The starting design was a 65-residue minibinder with three helices, set against ribosome-recycling factor from Mycoplasma capricolum subsp. capricolum.

Target sequence: MTDLILKNAELQMKETIDAYVIHLRQIRTGKASGAILDKVMVNYYGSLMPLNQISQITTPEPNLIIIKPYDRNVITEAVGAIHKADLGLNPISDATLIRIPIAPLTEDVRKNLVKKVHKELEGYKIRIRNIRRDAIDEIKKVENISKDLISDNEDKIQQITDKFIKQLDDLTKEKERELMTI

Starting binder sequence: MTKEEFNRYQKRLLKDMTPEERAQLDAMLDAMLAAETPEDRAALREKMRVQLEIWEPRIEARKGQ

Co-folded model of the target and the binder:
Amino acid sequence: MTDLILKNAELQMKETIDAYVIHLRQIRTGKASGAILDKVMVNYYGSLMPLNQISQITTPEPNLIIIKPYDRNVITEAVGAIHKADLGLNPISDATLIRIPIAPLTEDVRKNLVKKVHKELEGYKIRIRNIRRDAIDEIKKVENISKDLISDNEDKIQQITDKFIKQLDDLTKEKERELMTI
Amino acid sequence: MTKEEFNRYQKRLLKDMTPEERAQLDAMLDAMLAAETPEDRAALREKMRVQLEIWEPRIEARKGQ
Repeated sequence: MTDLILKNAELQMKETIDAYVIHLRQIRTGKASGAILDKVMVNYYGSLMPLNQISQITTPEPNLIIIKPYDRNVITEAVGAIHKADLGLNPISDATLIRIPIAPLTEDVRKNLVKKVHKELEGYKIRIRNIRRDAIDEIKKVENISKDLISDNEDKIQQITDKFIKQLDDLTKEKERELMTI
Repeated sequence: MTKEEFNRYQKRLLKDMTPEERAQLDAMLDAMLAAETPEDRAALREKMRVQLEIWEPRIEARKGQ
């Protein structure tokens, strides 16, 4: 019973991390990365396919994304799909590949994004701590549970909480580093 | 179903589950924790939601006895 309560709490915390990872992916860094295209879906011979499954995507320079569809006949559909995604990108294609120039962020935009990321971090930390509180409350409601077992589970959920708080901090530091580099 | 609604739903059912139902839940939780990507985990959460909806009427019928 207590093991399931702890696993469910750990899962909820992991999903909070997932939500933060997904949110951070959507914040543009000004550095060329294939990740900006992860959600682009292309009409590939009548089926919607992720662009990254039908193309080689590389970043040979910090300000350039190169997309080489494995089948050059889909280049027009791929360019259209990139435009439809409304990512503020200007793809330039030829017969074999697509080039996307990436403009760098200004210093003021970078500073504002860092502030935004740190503000959002605090909200995610609160969600983690609320999950811990709820799990402790559930553990204490288990019938015939000893005080020793309550203390053991409180220690375990605290260790799990500290792990995910550190992961939130680490994700934030990595995003900040990305925003502050070329 | 929101993640908050799912949490309340799961908590309500957990205390009244049979040992077999809890073992199946435990296996689903292990699979979700082991998932490598948020997308894979979300797919497994949907499977878990469906299973809880199957269990709920059985659990409620047992409580009414």

All structures were computed, and every effect described here reflects a prediction about the interface rather than a measurement.

The binder lay mainly along the target's N-terminal helix. In binder helix 1, Asn7 and Gln10 hydrogen-bonded to target Gln12 and Asn8, while Lys11 paired with target Glu138. Helix 2 placed Asp26 and Asp30 beside target Lys7, and Met32 and Leu33 over target Leu11. From helix 3, Glu39, Arg41 and Arg45 formed salt bridges with target Arg25, Asp18 and Glu15, respectively. Each trial was built on and compared with the template, meaning the best design up to that point.

In trial 1, Lys15Gln left predicted binding unchanged. The helix 1 lysine had only grazed target Met1, and glutamine did the same, suggesting that the charge contributed little at this edge of the interface. The edit was not kept.

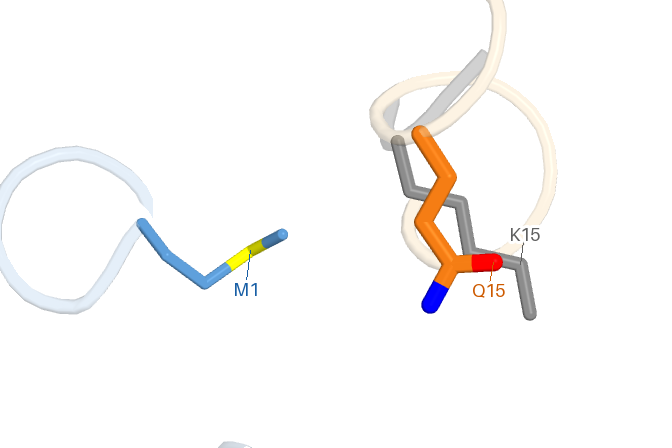
Lys15Gln near target Met1, with the old binder overlaid on the new pose, the old side chain gray, the new one orange and the target blue. Here and below, any dashes link polar atoms that lie close in one sampled model; a bond that most other predictions lack is treated as absent in the text.

Trial 2 combined Lys15Leu with Leu33Tyr, and the modelled interface deteriorated. Leu15 made no lasting contact. In helix 2, Leu33 had rested against target Glu10 and Leu11, whereas tyrosine hydrogen-bonded to target Glu10 and Lys163 and leaned on Lys14 in place of Leu11. Binder Arg41 also left that leucine. Uncovering this hydrophobic spot may have outweighed the new bonds, although neither edit was tested alone.

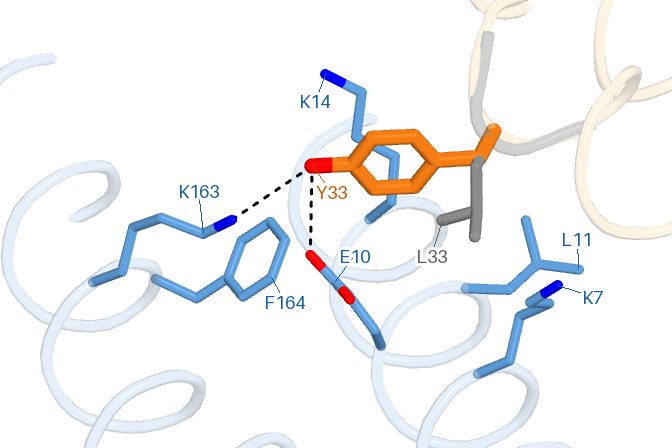
Leu33Tyr with target Glu10, Leu11, Lys14 and Lys163.

Glu39Met, in trial 3, was predicted to be tolerated. The helix 3 glutamate gave up its salt bridge to target Arg25, and methionine found no regular partner. That ion pair therefore appeared dispensable, as solvent-exposed pairs often are, but the template stayed as it was.

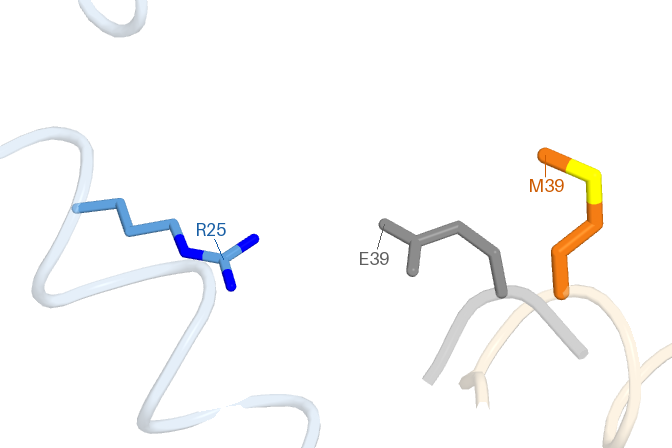
Glu39Met beside target Arg25.

Trial 4 introduced Lys15Phe and Arg45Asp, which together were predicted to destabilize the complex. Phenylalanine gained packing against target Met1, Lys141 and Val142. In helix 3, however, the salt bridge from Arg45 to target Glu15 gave way to two neighbouring negative charges. Repulsion was a plausible cause, though the pairing left it unproven and several contacts elsewhere were also lost.

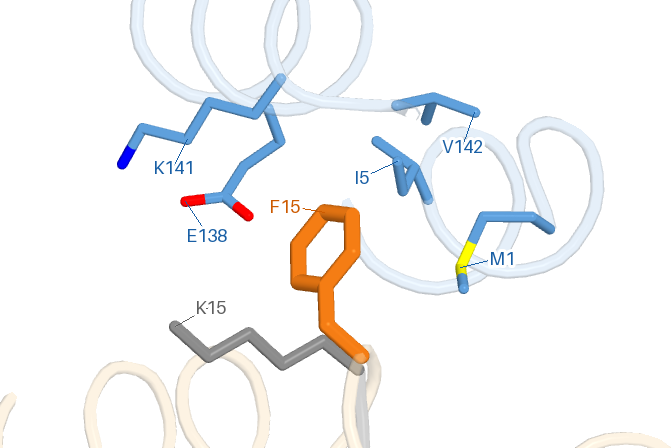
Lys15Phe among target Met1, Lys141 and Val142.

With Pro38Trp in trial 5, the modelled interface was no better or worse. Tryptophan covered the same target residues, Asp18 and Ile22, as the helix 3 proline, so the larger ring brought no new partner. The bridge from binder Glu39 to target Arg25 disappeared, again without evident cost. The template kept its proline.

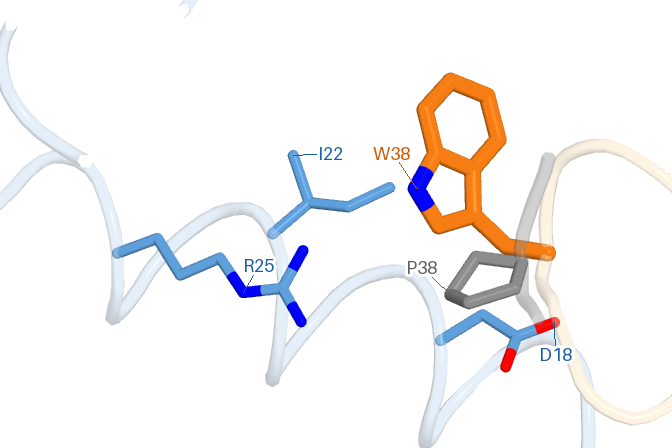
Pro38Trp with target Asp18, Ile22 and Arg25.

In trial 6, Lys3Pro improved predicted binding. Lysine had scarcely reached target Glu15, whereas proline settled against it. Binder Asp30 gained packing with target Lys7, while binder Arg41 lost its contact with target Leu11. Proline often suits the first turn of a helix, and its rigid ring may have both ordered the start of helix 1 and offered a compact contact surface. This design became the template.

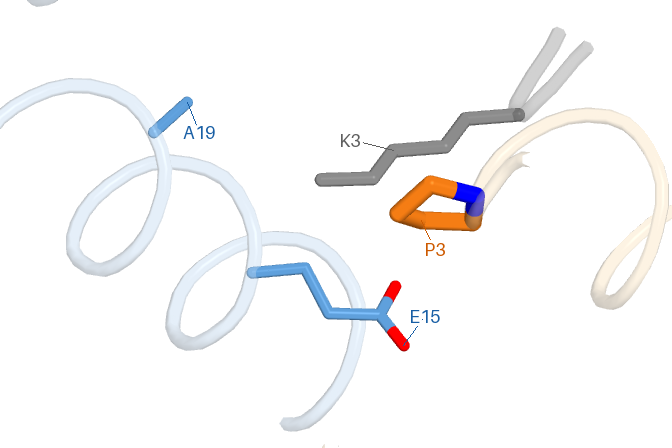
Lys3Pro near target Glu15 and Ala19.

Trial 7 tested Met32Leu, and predicted binding was reduced. Both side chains lay against target Leu11 from helix 2, and the only contact lost was the packing of binder Asp30 against target Lys7. Leucine is branched and less flexible than methionine, but the contacts did not clearly explain the result.

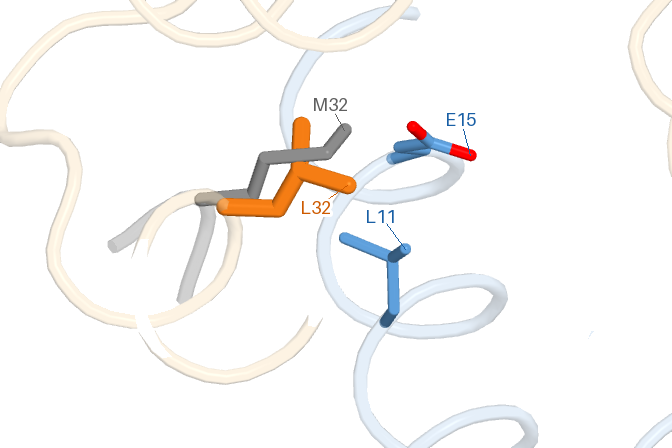
Met32Leu with target Leu11 and Glu15.

Arg41Asp, in trial 8, was predicted to be severely damaging. The helix 3 arginine had stretched along target Lys14, despite their like charges, and formed a salt bridge with target Asp18. Aspartate merely brushed that lysine. Binder Gln10 also lost its hydrogen bond and binder Lys11 its salt bridge. A short acidic side chain was probably ill suited to a site near target Asp18, and the disturbance seemed to spread to helix 1.

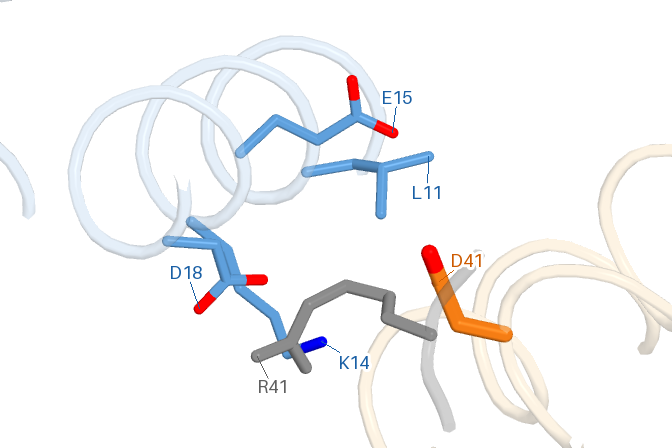
Arg41Asp with target Leu11, Lys14, Glu15 and Asp18.

Trial 9 paired Met32Tyr with Pro38Tyr and left predicted binding unchanged. Tyr32 kept the contact with target Leu11 and added Lys14, while Tyr38 held target Asp18 and Ile22 but let go of Val21. On target Leu11, binder Phe6 gained a contact and binder Leu33 lost one. Gains and losses may have cancelled, and neither edit was carried forward.

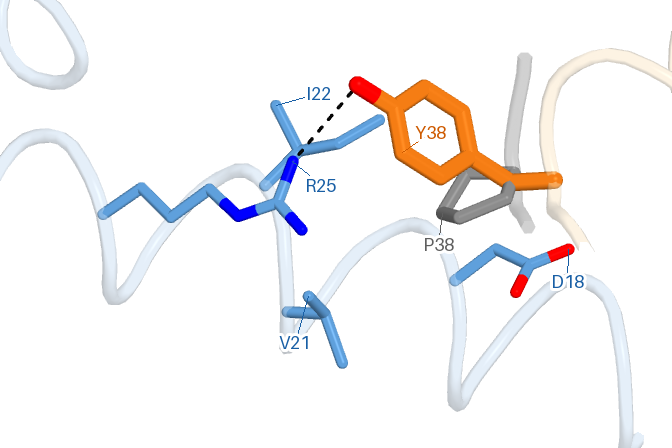
Pro38Tyr among target Asp18, Val21, Ile22 and Arg25.

Trial 10 introduced Asn7Ser and Gln10Val, which together were predicted to stabilize the complex. In the template, Asn7 had simply rested on target Gln12. Serine kept that contact and hydrogen-bonded to both target Gln12 and Asn8, with a backbone bond to Asn8 as well. Val10 replaced glutamine's hydrogen bond to target Asn8 with packing. Binder Phe6, Lys11 and Leu14 also gained packing, suggesting that smaller side chains let helix 1 sit more snugly. Both edits entered the template, with their separate contributions unresolved.

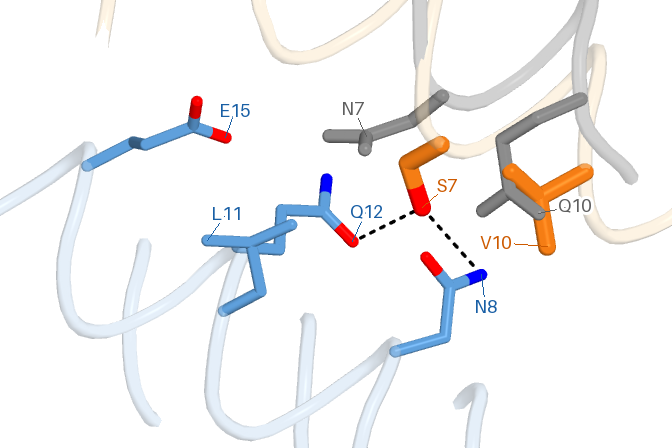
Asn7Ser and Gln10Val with target Asn8, Leu11 and Gln12.

With Asp30Lys and Leu33Lys in trial 11, the modelled interface deteriorated sharply. Asp30 had paired with target Lys7, and Leu33 had covered target Glu10 and Leu11. The binder now adopted a different pose, with Lys30 against target Tyr45 and Lys33 lacking a consistent partner. Charge reversal and the loss of hydrophobic cover could each have disfavored the original site.

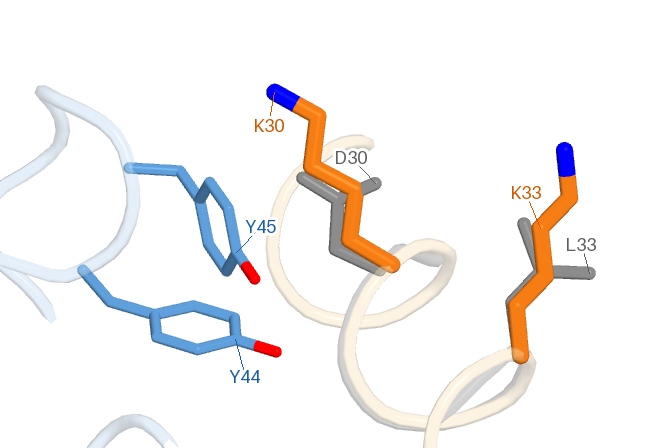
Asp30Lys and Leu33Lys with target Tyr44 and Tyr45, the old binder overlaid on the new pose.

In trial 12, Arg41Ala reduced predicted binding. Alanine lost the salt bridge to target Asp18 and the packing along target Leu11 and Lys14. A new backbone hydrogen bond from binder Ala35 to target Lys14 did not compensate. Taken with the larger loss for aspartate, this suggested that both the reach and the positive charge of arginine mattered.

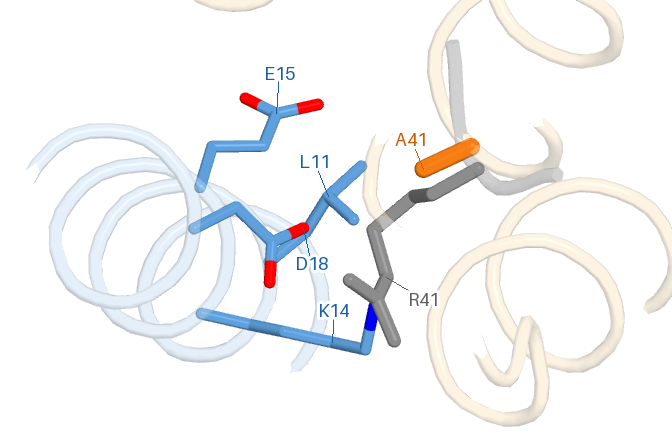
Arg41Ala near target Leu11, Lys14 and Asp18.

Lys11Tyr and Pro38Arg, in trial 13, were predicted to be tolerated. Tyrosine traded the salt bridge with target Glu138 for a hydrogen bond to the backbone of target Ile5 and broad packing that included target Asn8, Asp134 and Ala135. Arg38 stayed on target Asp18 and Ile22 but brought its charge close to target Arg25, and binder Ser7 lost its bond to target Gln12. These costs may have offset the wider contact, and the template was retained.

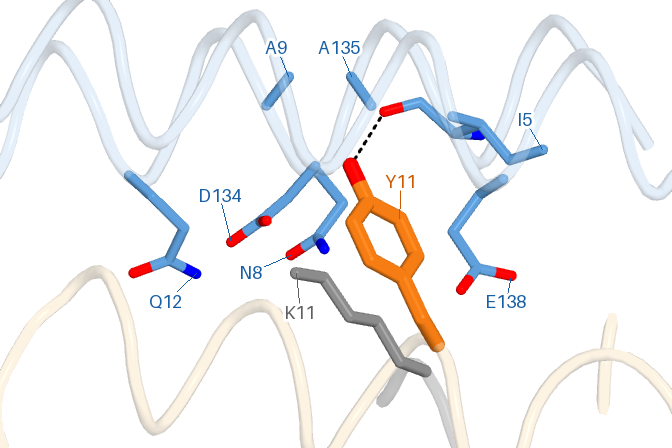
Lys11Tyr among target Ile5, Asn8, Asp134, Ala135 and Glu138.

Trial 14 tested Ser7Pro, and predicted binding was greatly reduced. The hydrogen bonds to target Asn8 and Gln12 vanished, leaving proline in only faint contact with Asn8. Binder Pro3, Phe6 and Val10 also lost their previous packing. Proline has neither a hydroxyl nor a backbone NH, and this far into helix 1 it probably distorted the helix as well.

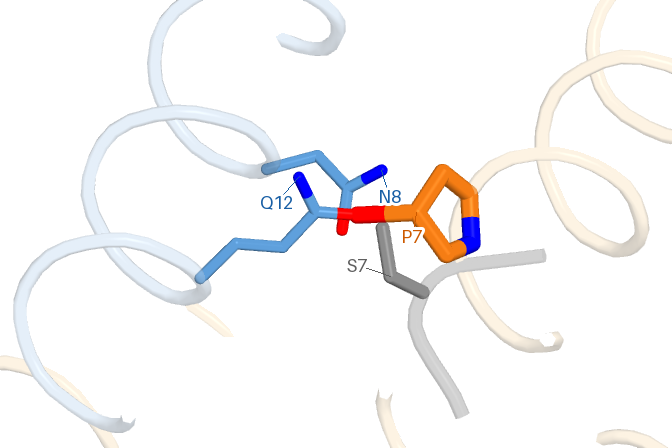
Ser7Pro beside target Asn8 and Gln12.

Trial 15 combined Arg8Ala with Met32Leu, and the modelled interface held level. Binder position 8, in helix 1, had no persistent target contact before or after, and Leu32 still met target Leu11. Binder Ser7 lost hydrogen bonds without a net penalty. The contacts did not reveal why Met32Leu fared differently than in trial 7, and both the template and the accompanying edit differed. Neither edit was kept.

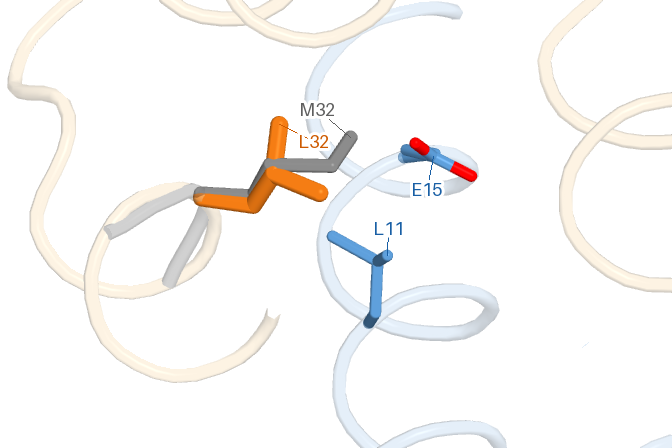
Met32Leu near target Leu11 and Glu15.

In trial 16, Lys15Tyr with Arg22Val was predicted to be damaging. Tyrosine lay against target Met1 and hydrogen-bonded to target Glu138, which lost its salt bridge to binder Lys11. In helix 2, valine preserved arginine's contact with target Leu4. Competition for the glutamate or valine's low helix propensity might have been responsible, but the trial could not separate them.

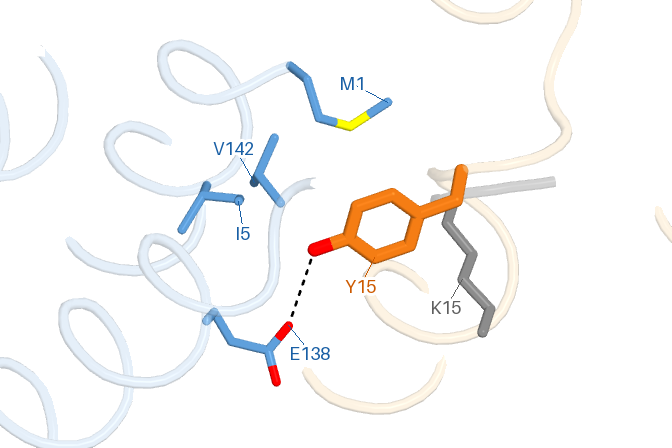
Lys15Tyr with target Met1, Ile5, Glu138 and Val142.

Asp26Phe and Asp30Gly, in trial 17, were predicted to destabilize the complex severely. Both aspartates had formed salt bridges with target Lys7. The edited binder could not be placed reliably, so its contacts could not be interpreted. Loss of the acidic pair was a likely cause, and glycine may also have loosened helix 2.

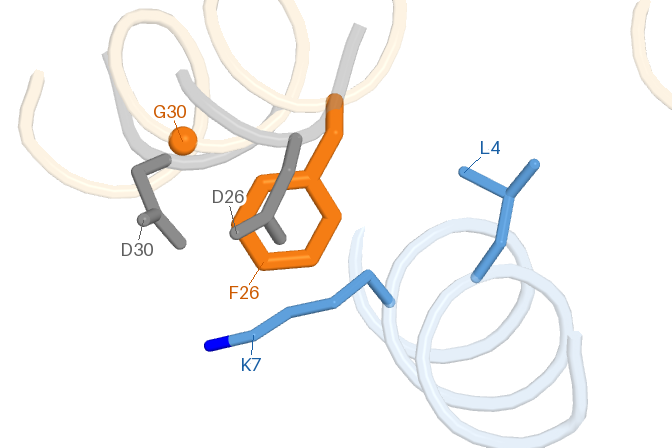
Asp26Phe and Asp30Gly with target Leu4 and Lys7.

Trial 18 paired Asp30Glu with Glu39Arg, and predicted binding was unchanged. Glu30 kept the salt bridge to target Lys7 and added packing against it, suggesting that charge mattered more than length there. Arg39 lost the pairing with target Arg25 and found no replacement, much as methionine had. The edits were not adopted.

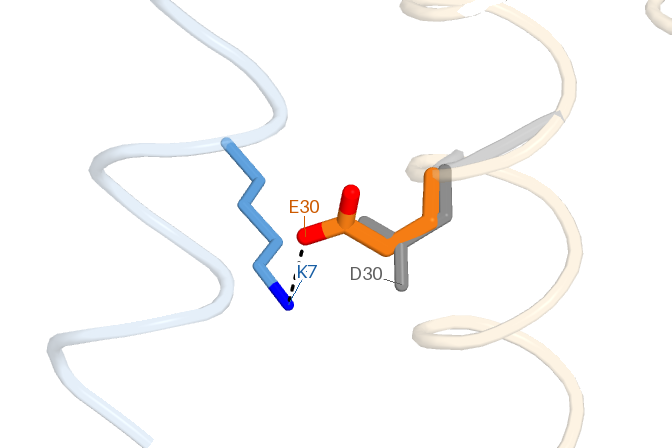
Asp30Glu beside target Lys7.

The best design was the template from trial 10, carrying Lys3Pro, Asn7Ser and Gln10Val. Its predicted binding was greatly improved over the start, and its interface was modelled with confidence.

Final binder sequence: MTPEEFSRYVKRLLKDMTPEERAQLDAMLDAMLAAETPEDRAALREKMRVQLEIWEPRIEARKGQ

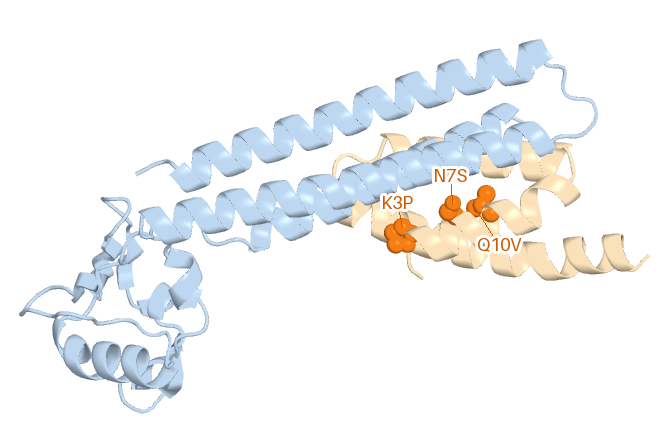
The whole final complex, with the target pale blue, the binder pale orange and the side chains from Lys3Pro, Asn7Ser and Gln10Val as orange spheres.

Overall, the predictions favored a binder that matched the charges along the target's N-terminal helix and covered its leucines. This meant acidic side chains at binder positions 26 and 30 for target Lys7, arginine at 41 for target Asp18 and, less certainly, arginine at 45 for target Glu15. Of these, only position 41 was tested alone. Nonpolar binder Phe6, Met32 and Leu33 covered target Leu11, and binder Leu14 met target Leu4. Along helix 1, compact residues were preferred: proline at 3 against target Glu15, and serine at 7 together with valine at 10 around target Asn8 and Gln12.

The predictions disfavored proline at binder position 7, short side chains at 41, and combinations that removed the acids facing target Lys7, reversed the charge at 45 or put tyrosine or lysine at 33. Binder positions 38 and 39 accepted varied side chains without benefit, and designs with bulky residues at 11 or 15 gained contacts but no predicted advantage.